A surface that mixes greasy and charged groups asks two things of a binder: it must cover the nonpolar side chains, and it must leave the neighboring charges either solvated or paired. This site on an EthD domain-containing protein from Chloroflexota posed that problem, with methionines and phenylalanines lying among lysines, aspartates and glutamates.

The target had the sequence: MKLIALYKEPPDPAAFEKAYFNTHLPLIAKVPGLRRTAITRIRRTLVGDGYSLMAEMYFQDDEVFKAAMKSPEMEAAGDNLNSFADGLVTMMFGAE

The starting design, an 86-residue minibinder, was: SKKEQLRNAIIALLYIDPSDKAYYDEEKNTVVLDGKEEVDLDKLSEEELIKLLEKVIKIQEKEFKKKGYSLWPIRFVRRELKRLKQ

The predicted pose of the binder on its target:
Amino acid sequence: MKLIALYKEPPDPAAFEKAYFNTHLPLIAKVPGLRRTAITRIRRTLVGDGYSLMAEMYFQDDEVFKAAMKSPEMEAAGDNLNSFADGLVTMMFGAE
Amino acid sequence: SKKEQLRNAIIALLYIDPSDKAYYDEEKNTVVLDGKEEVDLDKLSEEELIKLLEKVIKIQEKEFKKKGYSLWPIRFVRRELKRLKQ
Repeated sequence: MKLIALYKEPPDPAAFEKAYFNTHLPLIAKVPGLRRTAITRIRRTLVGDGYSLMAEMYFQDDEVFKAAMKSPEMEAAGDNLNSFADGLVTMMFGAE
Repeated sequence: SKKEQLRNAIIALLYIDPSDKAYYDEEKNTVVLDGKEEVDLDKLSEEELIKLLEKVIKIQEKEFKKKGYSLWPIRFVRRELKRLKQ
């Protein structure tokens, strides 16, 4: 099971980079049951809406994912995300 | 489509914490409320889907508060609903 976040180009890319990598990712690392985080810097959009960054957060199974989504650590990460990326993120979850 | 986005939001909130108050039946593509009311997601208009999502948000918020769960998923879906109603 994984949580996927796609980010539109931020109005201030330098500020976004600092907030994301210096504050947001450390908060994400505290989320219970998180096995791996993969970050993709999107170079080009061939068709459709454009995005600049994709984050994938991997969980061992469905029950671990559900618990993580309900955790105070995920809440802290989500609140932090809203402080610098409100309106920029599309979120989805799914299975491999 | 707006309808698909509304259906997905309803399903996602119920997927995270299904209960006797509300759960999603994937085989029938229905939401079951209070173990009695079955709502076929394929048969609802956009307006009816908005009303159902508002109802599911209220149910899940009450359940999450009772259980001491983070409300972050509910706040996220509320923001998405606001965007979809524009």

Nothing was measured at the bench; all structures and effects on binding were computed. The binder met the target mainly through helix 1, helix 3 and the loop preceding helix 3. Each step made substitutions in the running best, the most favorable design up to that point.

The first step, P18->D, replaced a binder loop proline that had no steady contact with the target. Owing to this substitution, the complex was predicted to strengthen greatly, and D18 was kept. The aspartate found no steady partner either, although binder W72 gained a hydrogen bond to the backbone of target M69 and some other contacts lapsed. Relief of backbone strain was possible, but the contacts offered no clear explanation.

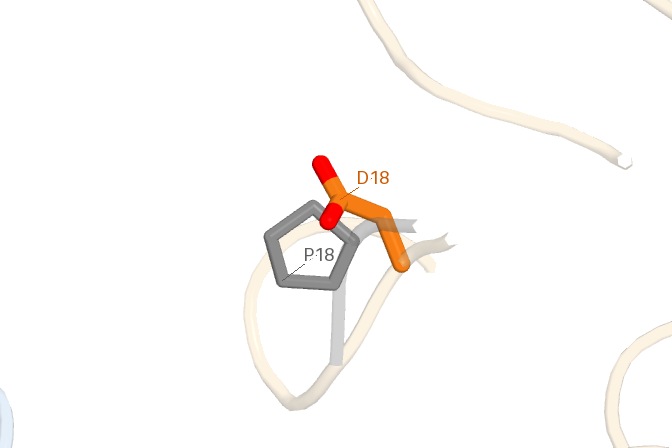
P18->D, with the old side chain gray and the new one orange; target residues, blue in close-ups, are too distant to appear. Here and below, any dashes link polar atoms that lie close in one sampled model; a bond that most other predictions lack is treated as absent in the text.

Y15->F removed a hydroxyl from helix 1, where the tyrosine lay against target M1, D62, K66 and F93 and hydrogen-bonded to D62. Carrying it, the binder was improved in predicted binding and became the running best. The phenylalanine gave up the hydrogen bond but kept those neighbors and also touched target F65. This largely nonpolar patch probably suited a plain ring, which has no hydroxyl to strip of water.

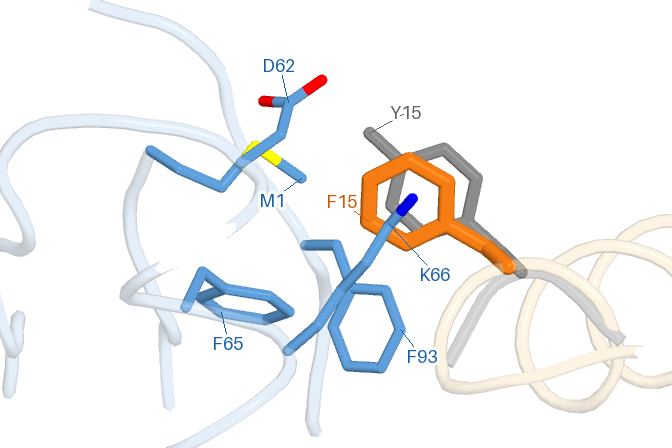
Y15->F among target M1, D62, F65, K66 and F93.

W72->Y altered the helix 3 tryptophan that rested on target M69, M74, E75 and M91 and hydrogen-bonded to the M69 backbone. Introduced into this binder, it was a large setback for modelled binding. The tyrosine touched target M74, E75 and G78 but lost M69 and M91, suggesting that the broader indole was needed to span the methionines.

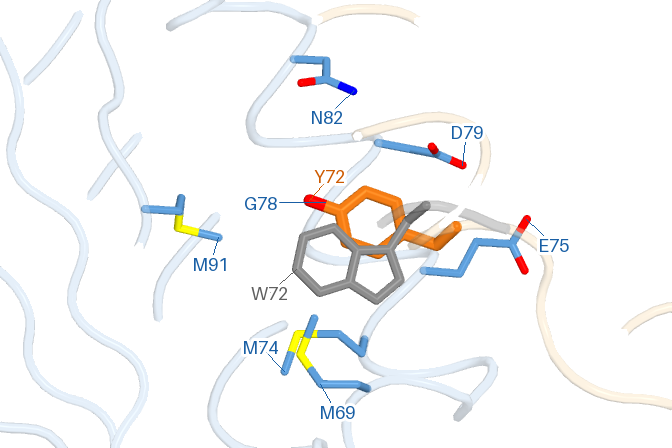
W72->Y near target M69, M74, E75, G78 and M91.

S70->N changed a binder loop serine that lay against target K70 and E75, with a backbone-to-backbone hydrogen bond to the former and another hydrogen bond to the latter. The mutant was expected to bind far less avidly than the running best. Asparagine bonded to the backbone of target M69, K70 and S71, but the E75 bond vanished, as did the bond from binder W72 to target M69. The new bonds apparently did not repay the disturbance.

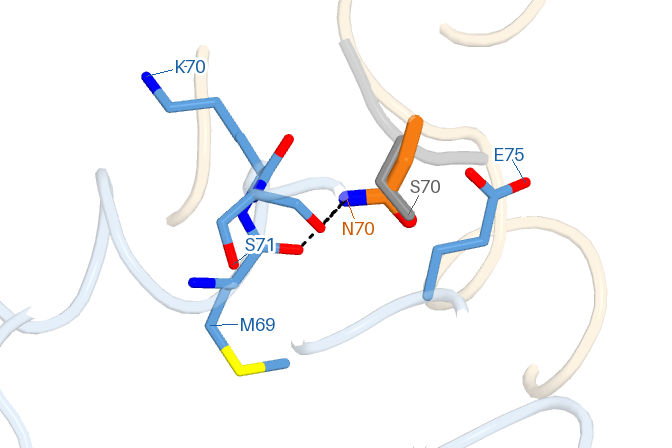
S70->N beside target M69, K70, S71 and E75.

F15->E put a carboxylate in place of the binder ring seated among target M1, D62, F65, K66 and F93. Owing to it, the modelled complex weakened sharply. The glutamate only grazed target K66 and F93, presumably because its charge was costly to bury and unwelcome near target D62.

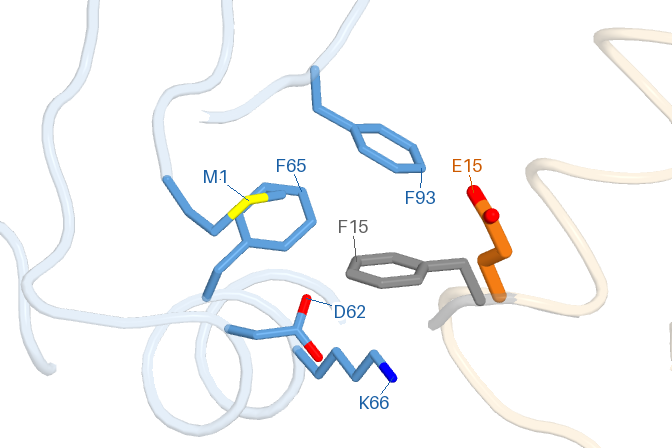
F15->E with target M1, D62, F65, K66 and F93.

Next door in helix 1, I16->Y enlarged a side chain that touched target M69, K70 and F93. Carrying it, the binder was severely impaired in predicted binding relative to the running best. The tyrosine reached target F65 while keeping M69 and F93, but binder W72 lost its hydrogen bond and its contact with target M91. The extra bulk may have unseated the tryptophan, which shared target M69 with this position.

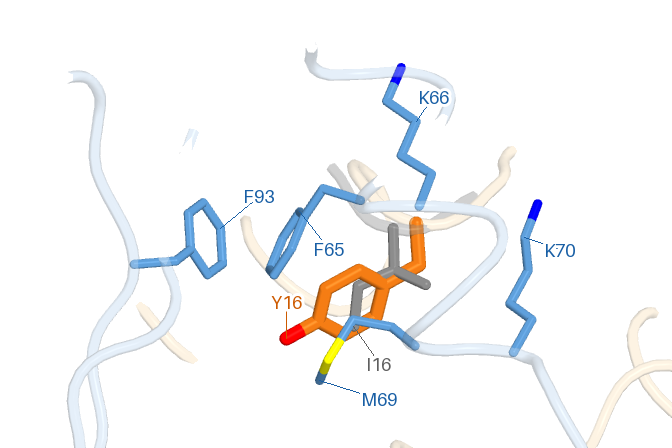
I16->Y among target F65, K66, M69, K70 and F93.

D17->Q neutralized a helix 1 aspartate that formed a salt bridge with target K70. In this binder, the substitution was a setback for computed binding. Glutamine held the lysine by a hydrogen bond instead, while binder W72 lost its own hydrogen bond and binder F76 shifted. Either the missing charge or these rearrangements could have been responsible.

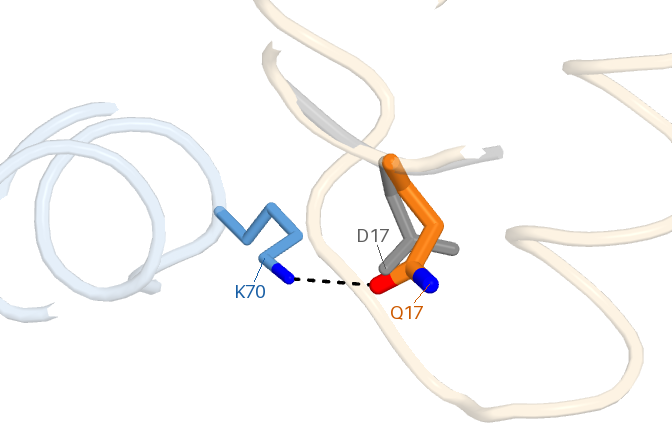
D17->Q beside target K70.

F76->G deleted a helix 3 side chain that covered target G78, L81, N82 and M91. The mutant was expected to bind less avidly than the running best. Glycine made no lasting contact, and binder W72 again lost its hydrogen bond. Both the bare surface and glycine's tendency to loosen helices may have contributed.

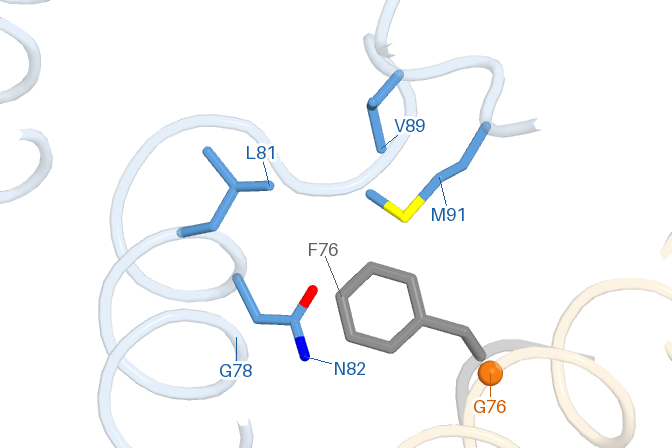
F76->G opposite target G78, L81, N82, V89 and M91.

F15->R brought a positive charge to the binder position surrounded by target M1, D62, F65, K66 and F93. Owing to this substitution, the complex was predicted to weaken greatly. Arginine formed no salt bridge with target D62 and merely brushed K66 and F93. Since both signs of charge fared poorly, lost ring packing was the likely common cause.

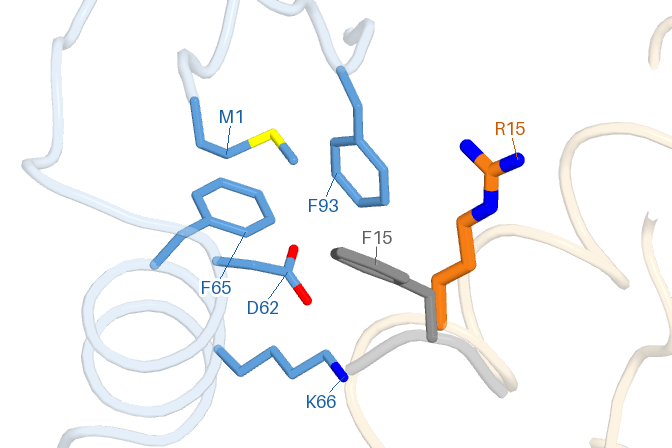
F15->R with target M1, D62, F65, K66 and F93.

W72->I/F76->Y/R79->N remade one face of helix 3. The tryptophan had spanned the target's methionines, the phenylalanine had covered target G78, L81, N82 and M91, and the arginine had hydrogen-bonded to target N82 and paired with D86. Carrying all three substitutions, the binder was impaired in predicted binding. The isoleucine missed target M69 and M91, the tyrosine kept only M91, and the asparagine had no stable partner. Every position lost contacts, so none could be blamed alone.

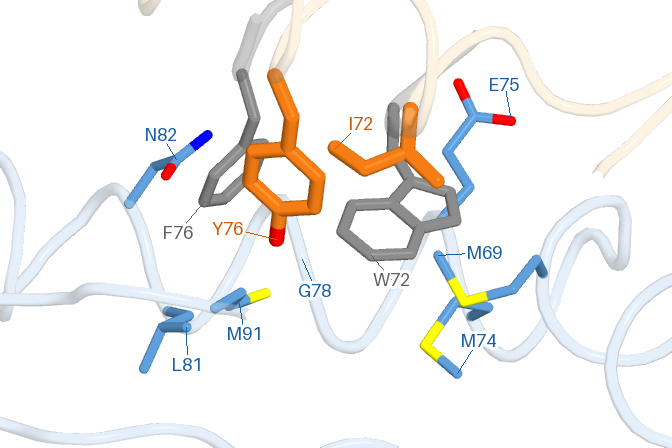
W72->I/F76->Y facing target M69, M74, E75, G78, L81, N82 and M91.

Farther along helix 3, R83->V replaced another arginine paired with target D86. Introduced into the running best, it was a setback for modelled binding. Valine made no sustained contact, and binder F76 slipped off target N82, so this outlying salt bridge probably helped hold the helix down.

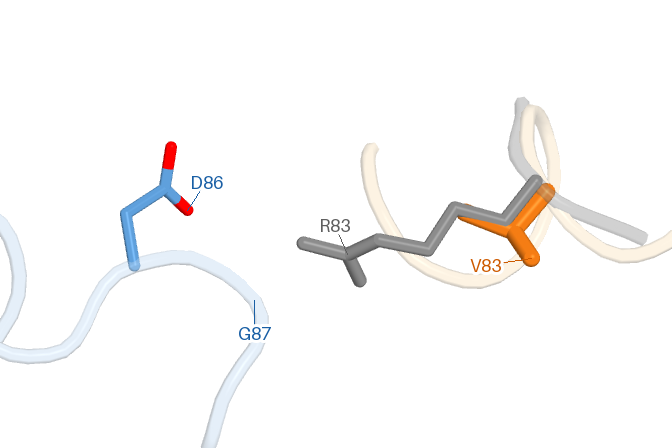
R83->V near target D86 and G87.

P73->Y placed a large ring where a helix 3 proline only skimmed target M69. The mutant was expected to bind about as well as the running best, and it was not retained. The tyrosine settled against target M69, while binder S70 traded its bond to target E75 for bonds to the target backbone. Gains and losses may have cancelled.

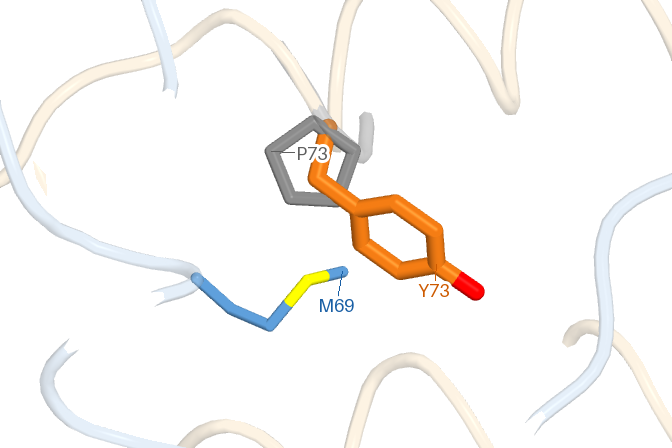
P73->Y beside target M69.

F15->L offered an aliphatic side chain to the ring's partners, target M1, D62, F65, K66 and F93. Owing to it, the computed complex weakened greatly. Leucine kept only a glancing contact with target K66, and binder W72 lost target M91. Hydrophobicity alone seemed insufficient without the reach and flat face of the ring.

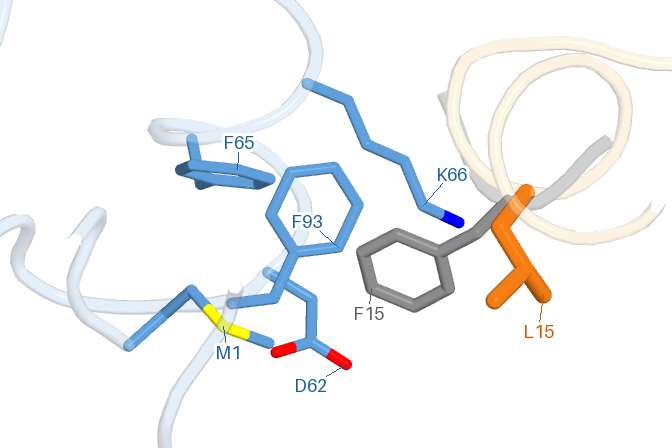
F15->L with target M1, D62, F65, K66 and F93.

R75->Y exchanged the helix 3 arginine that formed salt bridges with target E75 and D79. Carrying it, the binder was impaired in predicted binding relative to the running best. Tyrosine engaged nothing steadily, and binder W72 and F76 shifted their contacts. The two carboxylates apparently favored a long, positively charged partner.

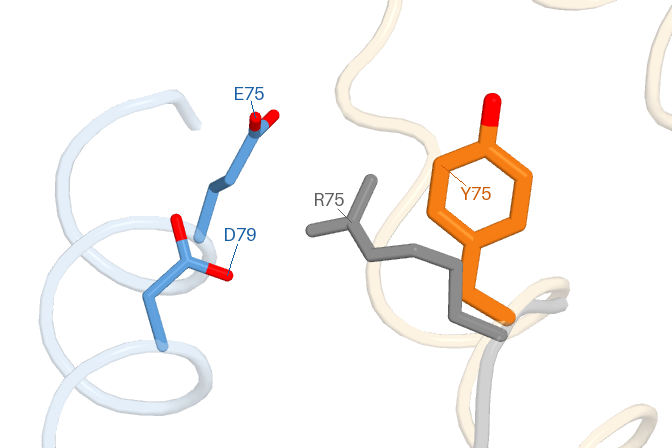
R75->Y opposite target E75 and D79.

F76->T shortened the binder side chain lying across target G78, L81, N82 and M91. In this binder, it was an essentially neutral change for computed binding, and it was not adopted. Threonine scarcely reached target M91, but the other contacts held. The ring thus appeared dispensable, and the earlier glycine penalty more likely reflected flexibility or disturbance of binder W72.

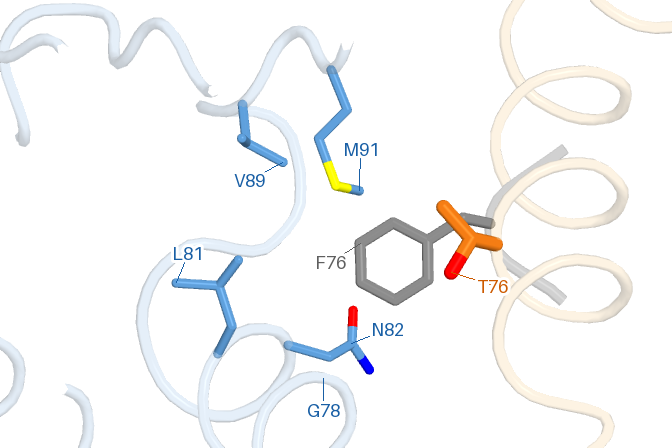
F76->T opposite target G78, L81, N82, V89 and M91.

D17->A/E54->Q/F76->L altered all three binder helices. The aspartate had paired with target K70, the helix 2 glutamate had no steady target contact, and the phenylalanine had covered target G78, L81, N82 and M91. The mutant was expected to bind more avidly than the running best, and it took that place. Alanine hardly touched target K70, glutamine stayed out of contact, and leucine rested on target M91. Binder D18 now formed a salt bridge with target K66, although it also approached the like charge of target E63, and binder W72 and R79 lost their hydrogen bonds. The new ion pair may have helped, but no single substitution could be credited.

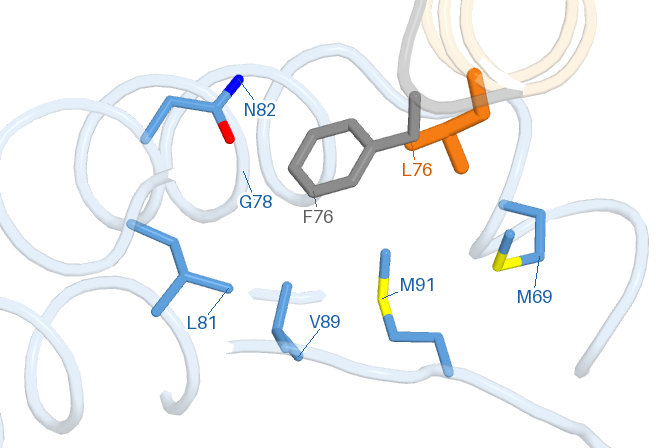
F76->L near target M69, G78, L81, N82, V89 and M91.

Y69->D put an acid in place of a binder loop tyrosine that leaned on target K70. With this substitution, the modelled complex stayed about as strong as before, and the tyrosine was kept. Aspartate touched the same lysine without forming a salt bridge, suggesting that this contact depended little on the ring.

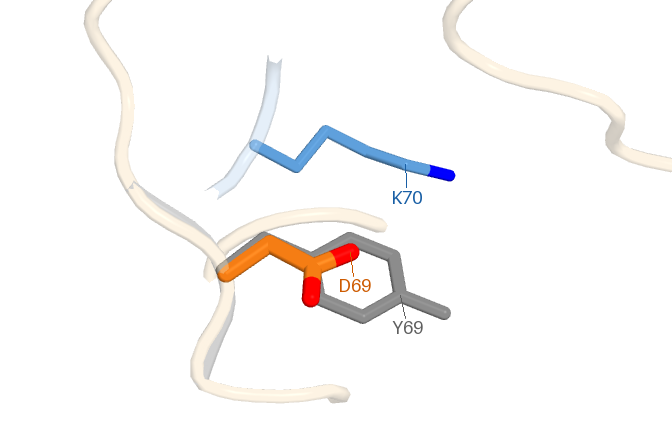
Y69->D beside target K70.

I16->D/D18->E/S70->H changed the binder isoleucine lying on target M69, K70 and F93, the aspartate paired with target K66, and the serine bonded to target K70 and E75. Carrying these substitutions, the binder was severely impaired in predicted binding. It could not be placed reliably on the target, so no new contacts could be read. A charge against nonpolar residues and crowding in the loop were plausible causes that this step could not separate.

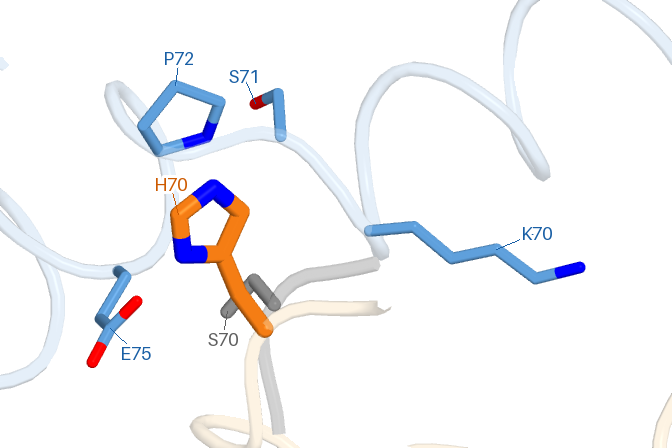
S70->H near target K70, S71, P72 and E75.

The best design overall carried Y15->F/D17->A/P18->D/E54->Q/F76->L. Its interface was modelled with confidence, and it was predicted to bind far better than the starting design.

Its sequence was: SKKEQLRNAIIALLFIADSDKAYYDEEKNTVVLDGKEEVDLDKLSEEELIKLLQKVIKIQEKEFKKKGYSLWPIRLVRRELKRLKQ

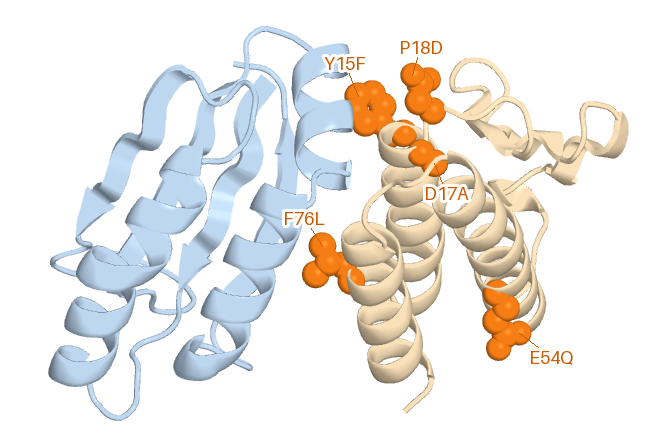
The whole final complex, with the target pale blue, the binder pale orange and side chains that differ from the start as orange spheres.

The predictions favored a binder with two aromatic anchors: phenylalanine at position 15, against target M1, F65 and F93, and tryptophan at 72, across target M69, M74 and M91. Between them, they preferred isoleucine at binder position 16 and a small serine at 70, bonded to target K70 and E75. Around this core, they favored binder arginines at 75 and 83, which could pair with target E75 and D79 and with target D86, respectively, although in the final complex it was binder R79 that held D86. Aspartate was much preferred to proline at binder position 18, and it ended up paired with target K66.

Binder positions 69, 73 and 76 allowed more latitude. The choices to avoid, by these predictions, were a charge or leucine at 15, a smaller ring at 72, added bulk at 16 or 70, glutamine at 17, glycine at 76, and removal of the arginines facing the target's acidic residues.